Scientist: A loop tyrosine stands out among the phenylalanines at this site on the FKBP-type PPIase domain of trigger factor from Natranaerobius thermophilus.

The target sequence is: GDRLVIDFEGYVDGEPIEGGQAENHNIELGSNQFIPGFEEQLVGSKPGEEKEVKVTFPEDYQNEELKGKEATFNVKVKEIKKKNLL

The starting nanobody is: QVQLVESGGGLVQPGGSLRLSCAASGFKFGNYAMTWVRQAPGKGPEWIATIDFFGGTDYDDSTKGRFTISRDNAKNTLYLQMTSLKPEDTALYYCAKAKTFFPPNPLEGIDYRGPGTQVTVSS

The two are predicted to dock like this:
């Protein structure tokens, strides 16, 4: 899939998540490396677009403080690198 | 305040096994991706494996199938199980904390690293 360069900041219950922020993070759509539902909400994004991404951490995560909770990520799409298709 | 301390290195014969540990403190360990990196004398750092916040793992092709990364969030400890060791695996092995809970580019998203533990594979 396409590769995006994003900034993001994640929140649970209105508070920033420790470790839930990054600048210039590279993400490849379709990689399944992120929270379920995260990548799908970035499909069709354009450079400069700001989006609110809502996900729920799975109940089976080892992180006791976050599992089962809904998180809101404020995401800014900075670059999109299209994968060449034949 | 962030502290990462590796242990478990040593001298081992070719074909042998070692289990490396990395004790972490000063941050919410379970909130971050963690990475093993090695550096042999005269070479640049080489990414080995990453385990993300979600428990997903990724490995460099050269060690895939021989090395296993794991974490125990209750003990704030990262592990690397190494098997079928070769002389080419001789290096300083260190663990590294990513800047976020998502997996980074292998070496660009590292925030802190430990001093490392030496692994020497030799007869």

Colleague: The structures and rankings are all computed, and no experiment backs them. Numbering runs sequentially along each chain, not by an antibody scheme.

Scientist: What does T100Q do in the binder's CDR3?

Colleague: The starting design has no reliable pose, so Thr100 has no assignable partners. The mutant ranks worse and is dropped. It also lacks a clear pose, so contacts cannot explain the loss.

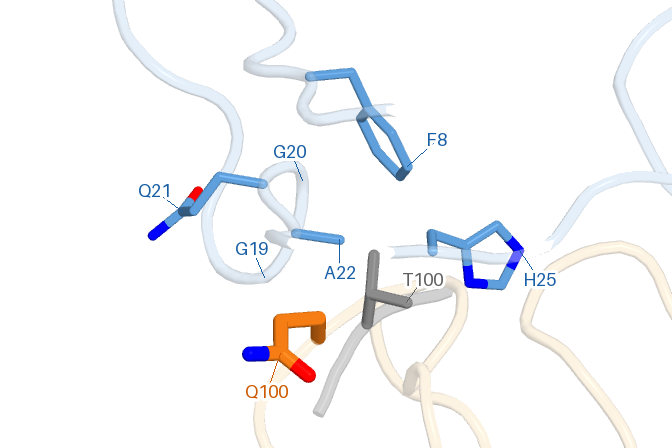
T100Q near target Gly19, Gln21 and His25, with the old side chain gray, the new one orange and target residues blue. These views use one predicted model apiece and draw its polar contacts as dashes; the description keeps to bonds found in a majority of the models.

Scientist: And F54Q, in CDR2?

Colleague: Phe54 likewise has no defined contacts. This is a predicted gain and becomes the best design so far. A pose emerges with Gln54 against target Tyr61, suggesting that a polar side chain suits this spot.

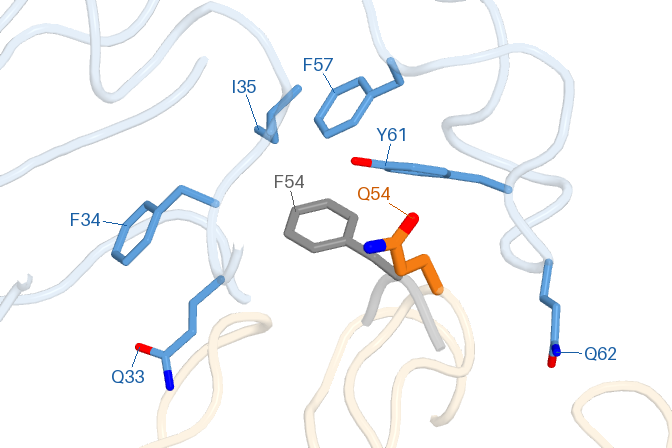
F54Q near target Phe57, Tyr61 and Gln62.

Scientist: With Gln54 in place, what about N31Q in CDR1?

Colleague: Asn31 hydrogen-bonds to target Asn63 and the backbone of target Glu18. The mutant ranks far worse and is discarded. It has no dependable pose; the extra methylene probably pushes the amide out of register with those partners.

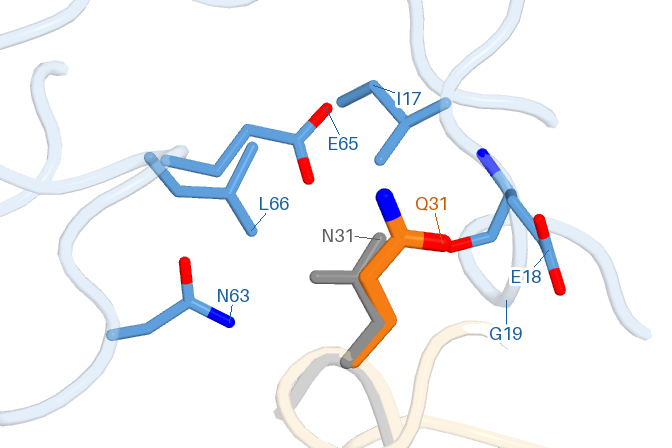
N31Q laid onto the earlier design's pose, near target Glu18 and Asn63.

Scientist: How does F102E fare in CDR3?

Colleague: Phe102 rests against target Phe8, Phe34 and Ile35. The change is expected to hurt, so phenylalanine stays. The pose becomes uncertain, plausibly because burying a carboxylate among hydrophobic side chains is costly.

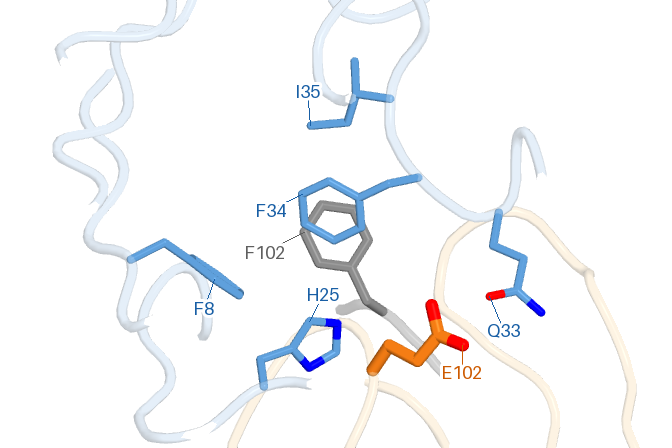
F102E near target Phe8, Phe34 and Ile35.

Scientist: What happens with Q54L?

Colleague: Gln54 lies against target Tyr61. Leucine brings a large predicted loss, and the binder can no longer be placed reliably. Both leucine and phenylalanine trail glutamine, which suggests that its amide matters.

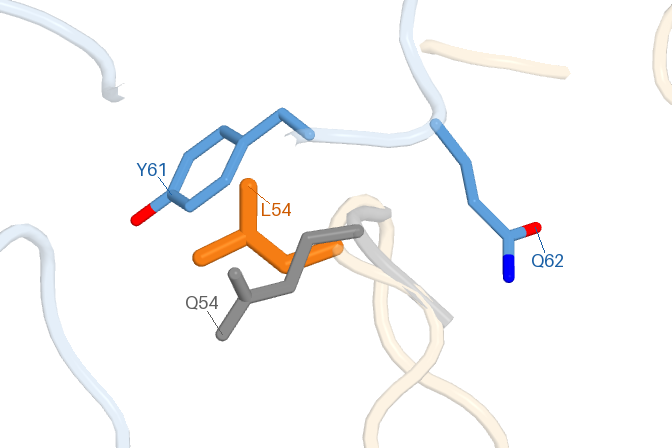
Q54L laid onto the earlier design's pose, near target Tyr61 and Gln62.

Scientist: And K28T, in CDR1?

Colleague: Lys28 forms a salt bridge with target Glu65, lies against target Glu18 and hydrogen-bonds to it through its own backbone. The mutant ranks far worse, so lysine stays. No clear pose remains; a short, neutral side chain probably serves this acidic patch poorly.

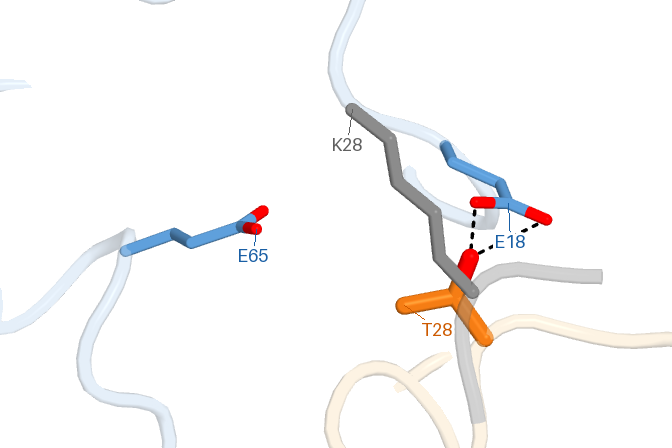
K28T near target Glu18 and Glu65.

Scientist: What about G56R, T100S and P104D together?

Colleague: Gly56 in CDR2 and Pro104 in CDR3 have no steady partners, while Thr100 hydrogen-bonds to the backbone of target Gly19. The combination is predicted to strengthen binding and is carried forward.

Arg56 hydrogen-bonds to the backbone of target Asn32 and leans on target Gln33. Asp104 meets target His25, while Ser100 only brushes target Phe8, Gly19, Gln21 and Ala22. Binder Asn73 gains a hydrogen bond to the backbone of target Gln62, and binder Pro103 leaves target Gln33. Engaging two idle positions may help, but no single change can take the credit.

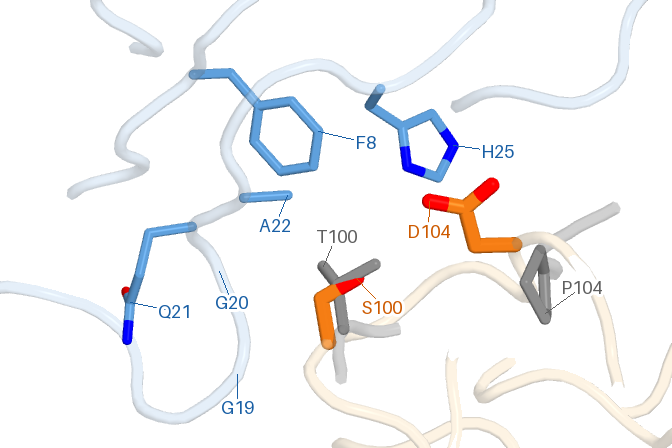
T100S and P104D near target Gly19, Gln21 and His25.

Scientist: On that design, what does F101M do in CDR3?

Colleague: Phe101 contacts target Ile17, Gly19, Gly20, Phe57, Leu66 and Phe73, with a backbone-to-backbone hydrogen bond to Gly19. Methionine is predicted to be advantageous and joins the best design so far.

Met101 keeps that bond and packs against just Gly19, Gly20 and Phe57 of the target. Binder Phe53 now reaches target Asn63, binder Phe102 reaches target Phe73, and binder Asp104 hydrogen-bonds to the backbone of target Asn26, although binder Asn73 loses its bond. A flexible side chain may let its neighbors settle closer.

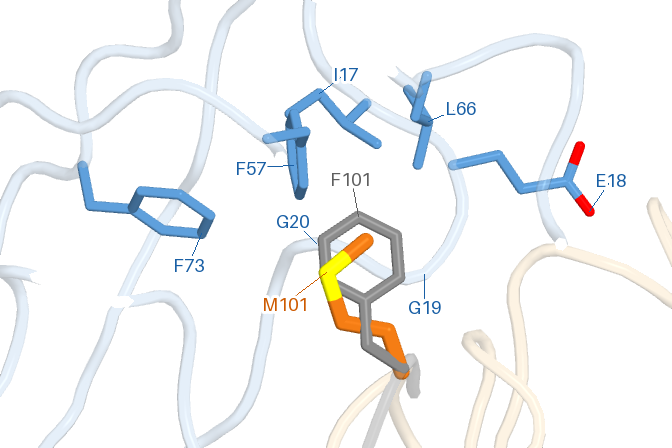
F101M near target Gly19, Gly20, Phe57 and Phe73.

Scientist: How about K28T, G30T and N105H?

Colleague: Lys28 engages target Glu18 and Glu65, the Gly30 backbone hydrogen-bonds to target Asn63, and Asn105 in CDR3 grazes target Asn26. This mutant ranks worse and is set aside.

Thr28 hydrogen-bonds to target Glu18 but lacks the salt bridge, the Thr30 backbone bonds to target Tyr61 instead, and His105 still only grazes. Binder Asn31 and Asn73 gain hydrogen bonds to target Tyr61 and Gln62, respectively. However, binder Phe53 leaves target Asn63 and Leu66, and binder Gln54 loses a hydrogen bond it now has with target Tyr61. The new bonds apparently do not cover the losses.

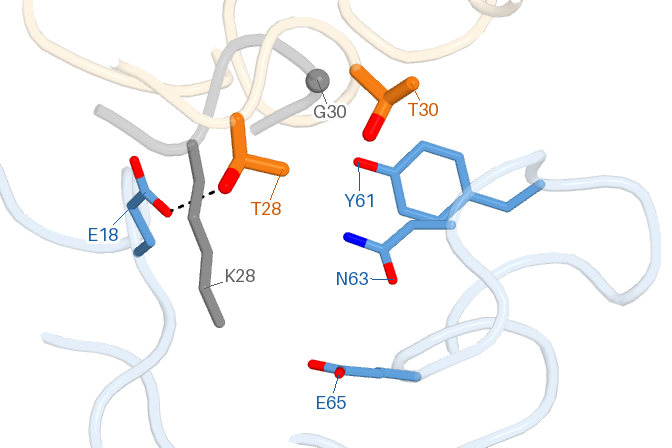
K28T and G30T near target Glu18, Tyr61, Asn63 and Glu65.

Scientist: And D52N, F53V and P106S?

Colleague: In CDR2, Asp52 brushes target Gln33, and Phe53 sits against target Phe57, Tyr61, Asn63 and Leu66. Pro106 in CDR3 has no lasting contact. The set is a predicted loss and is not kept.

Val53 retains only target Tyr61, while Asn52 and Ser106 lightly touch target Gln33 and Asn26, respectively. Binder Pro103 and Asp104 gain packing, but binder Gly30 and Gln54 lose hydrogen bonds. The missing ring may contribute, though this mutant cannot separate the changes.

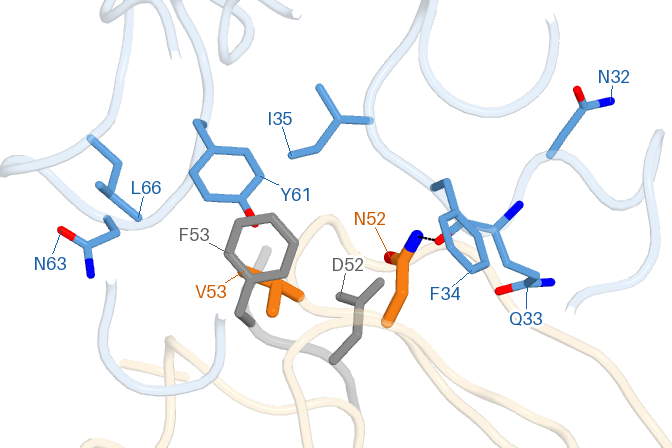
F53V and D52N near target Gln33, Tyr61 and Leu66.

Scientist: What does F53V do alone?

Colleague: Phe53 spans the target surface from Phe57 to Leu66. Valine is predicted to weaken binding, so the ring stays. Val53 reaches only target Tyr61, and binder Gln54 loses its hydrogen bond there, although binder Asp104 and Asn105 gain packing against target Asn26. Valine is hydrophobic but probably too small to cover this patch.

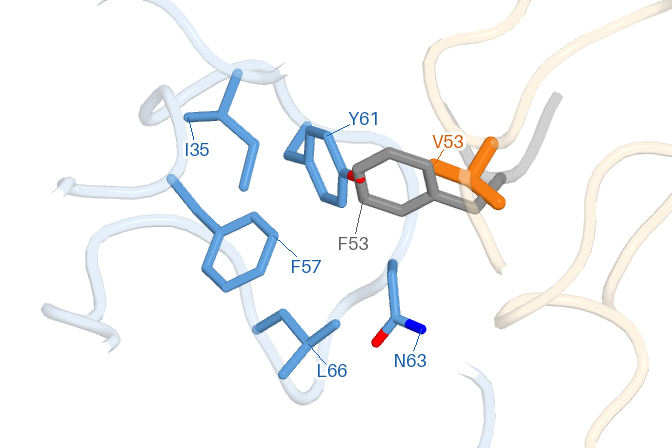
F53V near target Phe57, Tyr61, Asn63 and Leu66.

Scientist: And D52N alone?

Colleague: Asp52 makes only glancing contact with target Gln33. The change is expected to hurt and is dropped. Asn52 touches the target just as lightly, so the contacts do not explain the result.

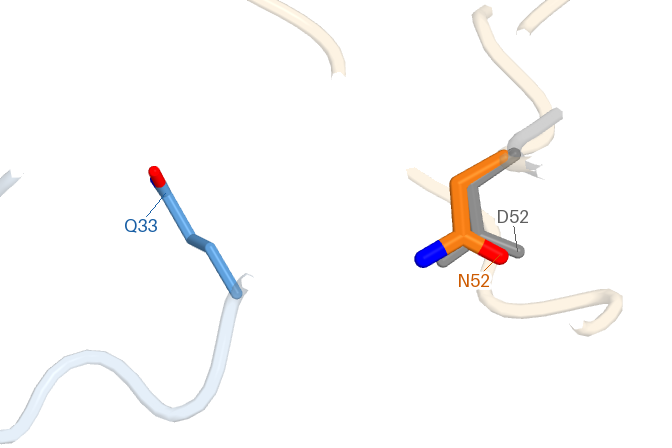
D52N near target Gln33.

Scientist: What about K28T alone, on the best design so far?

Colleague: Lys28 lies against target Glu18 and Glu65, forming a salt bridge with the latter. Threonine ranks worse, though less severely than before. This time the pose holds, with Thr28 hydrogen-bonded to target Glu18 but no longer reaching Glu65. The lost charge pairing is the likely cost.

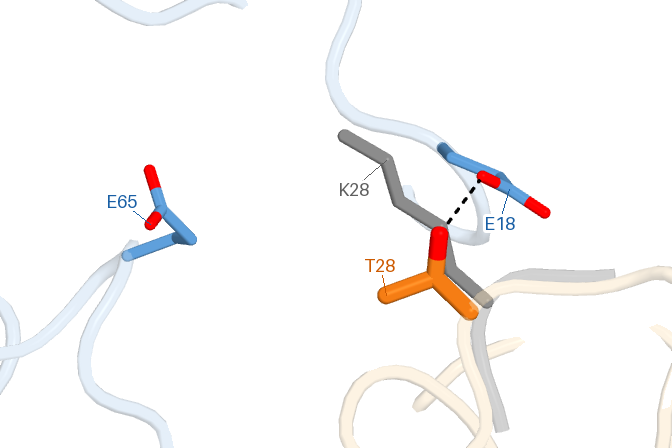
K28T beside target Glu18 and Glu65.

Scientist: How do K28T, D52N and F53V behave together?

Colleague: Lys28 holds the target's glutamates, Asp52 skims its Gln33, and Phe53 covers the patch around its Tyr61. The combination is predicted to be damaging, as each change is separately.

Thr28 keeps only target Glu18, Val53 only target Tyr61, and Asn52 nothing steady. Binder Gly30 and Gln54 lose their hydrogen bonds to target Asn63 and Tyr61. New contacts, from the binder's Gln54 backbone to target Gln62 and from binder Asn105 and Glu108 to target Asn26, seem unable to compensate.

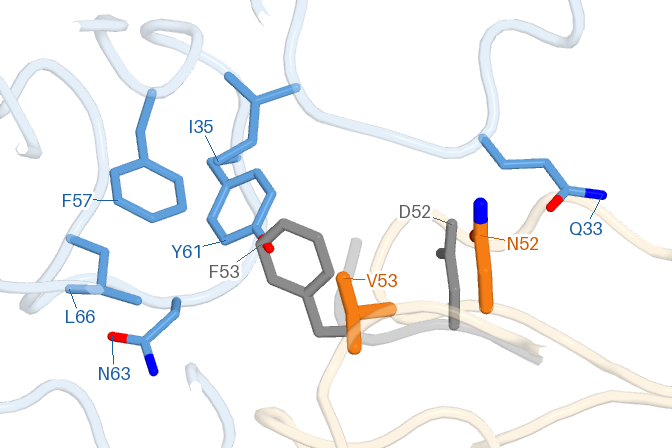
F53V and D52N near target Gln33, Phe57 and Tyr61.

Scientist: What does T57N do in CDR2?

Colleague: Thr57 has no steady partner on the target. The change is predicted to be tolerated, ranking about the same, and is not adopted. Asn57 finds no partner either, which probably explains the indifference.

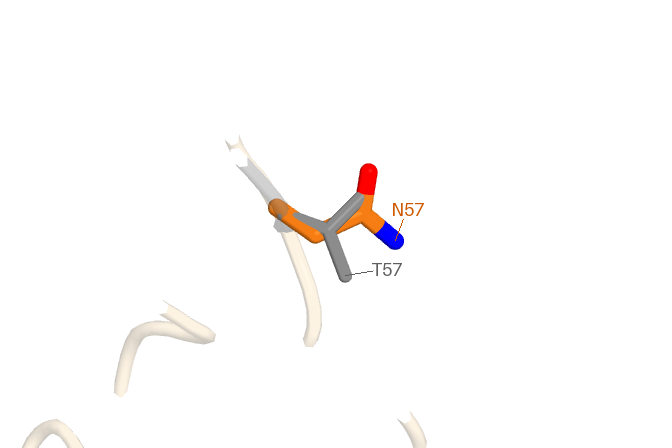
T57N, with no target residue close enough to be drawn.

Scientist: And N31R, Q54V and K99H?

Colleague: Asn31 links target Glu18 and Asn63, Gln54 packs against and hydrogen-bonds to target Tyr61, and Lys99 in CDR3 grazes target Gln21. The predicted loss is large, and none of these is kept. No reliable pose remains. Removing both amides is a plausible cause, given the earlier mutants at those positions, but the individual effects are unresolved.

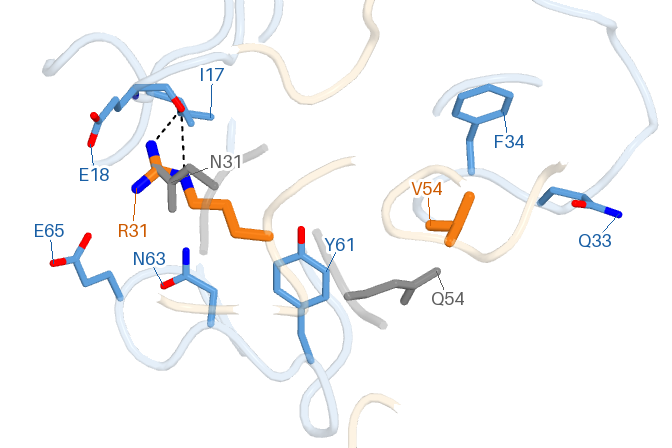
N31R and Q54V near target Glu18, Tyr61 and Asn63.

Scientist: How does Q54L fare on the best design so far?

Colleague: Here Gln54 has both packing and a hydrogen bond with target Tyr61. Leucine ranks worse, though by less than before. Leu54 contacts target Pro58 and Tyr61, but its side chain cannot hydrogen-bond. Binder Asn31, Phe53 and Arg56 gain contacts, while binder Gly30 loses its bond to target Asn63 and Phe53 leaves target Asn63 and Leu66. The amide may help keep this region seated.

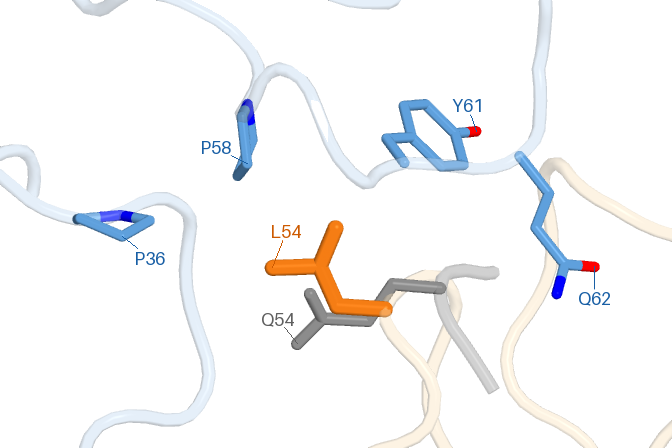
Q54L near target Pro58, Tyr61 and Gln62.

Scientist: Which design is best overall?

Colleague: The one carrying F54Q, G56R, T100S, F101M and P104D. It ranks far better than the start, and its predicted interface is moderately confident.

Its sequence is: QVQLVESGGGLVQPGGSLRLSCAASGFKFGNYAMTWVRQAPGKGPEWIATIDFQGRTDYDDSTKGRFTISRDNAKNTLYLQMTSLKPEDTALYYCAKAKSMFPDNPLEGIDYRGPGTQVTVSS

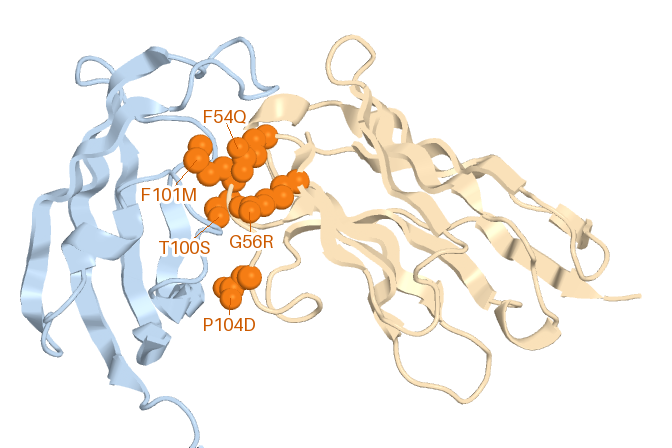
The final complex, with the target pale blue, the binder pale orange and side chains that differ from the start as orange spheres.

Scientist: So what does this target want from a binder?

Colleague: The predictions favor hydrophobic packing flanked by well-placed polar groups. Binder Phe53 covers target Phe57, Tyr61 and Leu66, binder Phe102 meets target Phe8, Phe34, Ile35 and Phe73, and a flexible Met101 lies along target Gly19 and Gly20.

Around these, they favor a positive Lys28 for target Glu18 and Glu65, a short amide at 31 between target Glu18 and Asn63, and Gln54 at target Tyr61. Binder Tyr32 also hydrogen-bonds to target Glu18 and Gly19 but is untested, and Arg56, Ser100 and Asp104 are supported only as a group.

They disfavor shrinking the side chain at 53, placing an acid at 102, lengthening 31, making 54 hydrophobic, or removing the charge at 28. Asp52 is also preferred to asparagine, although its contacts do not show why.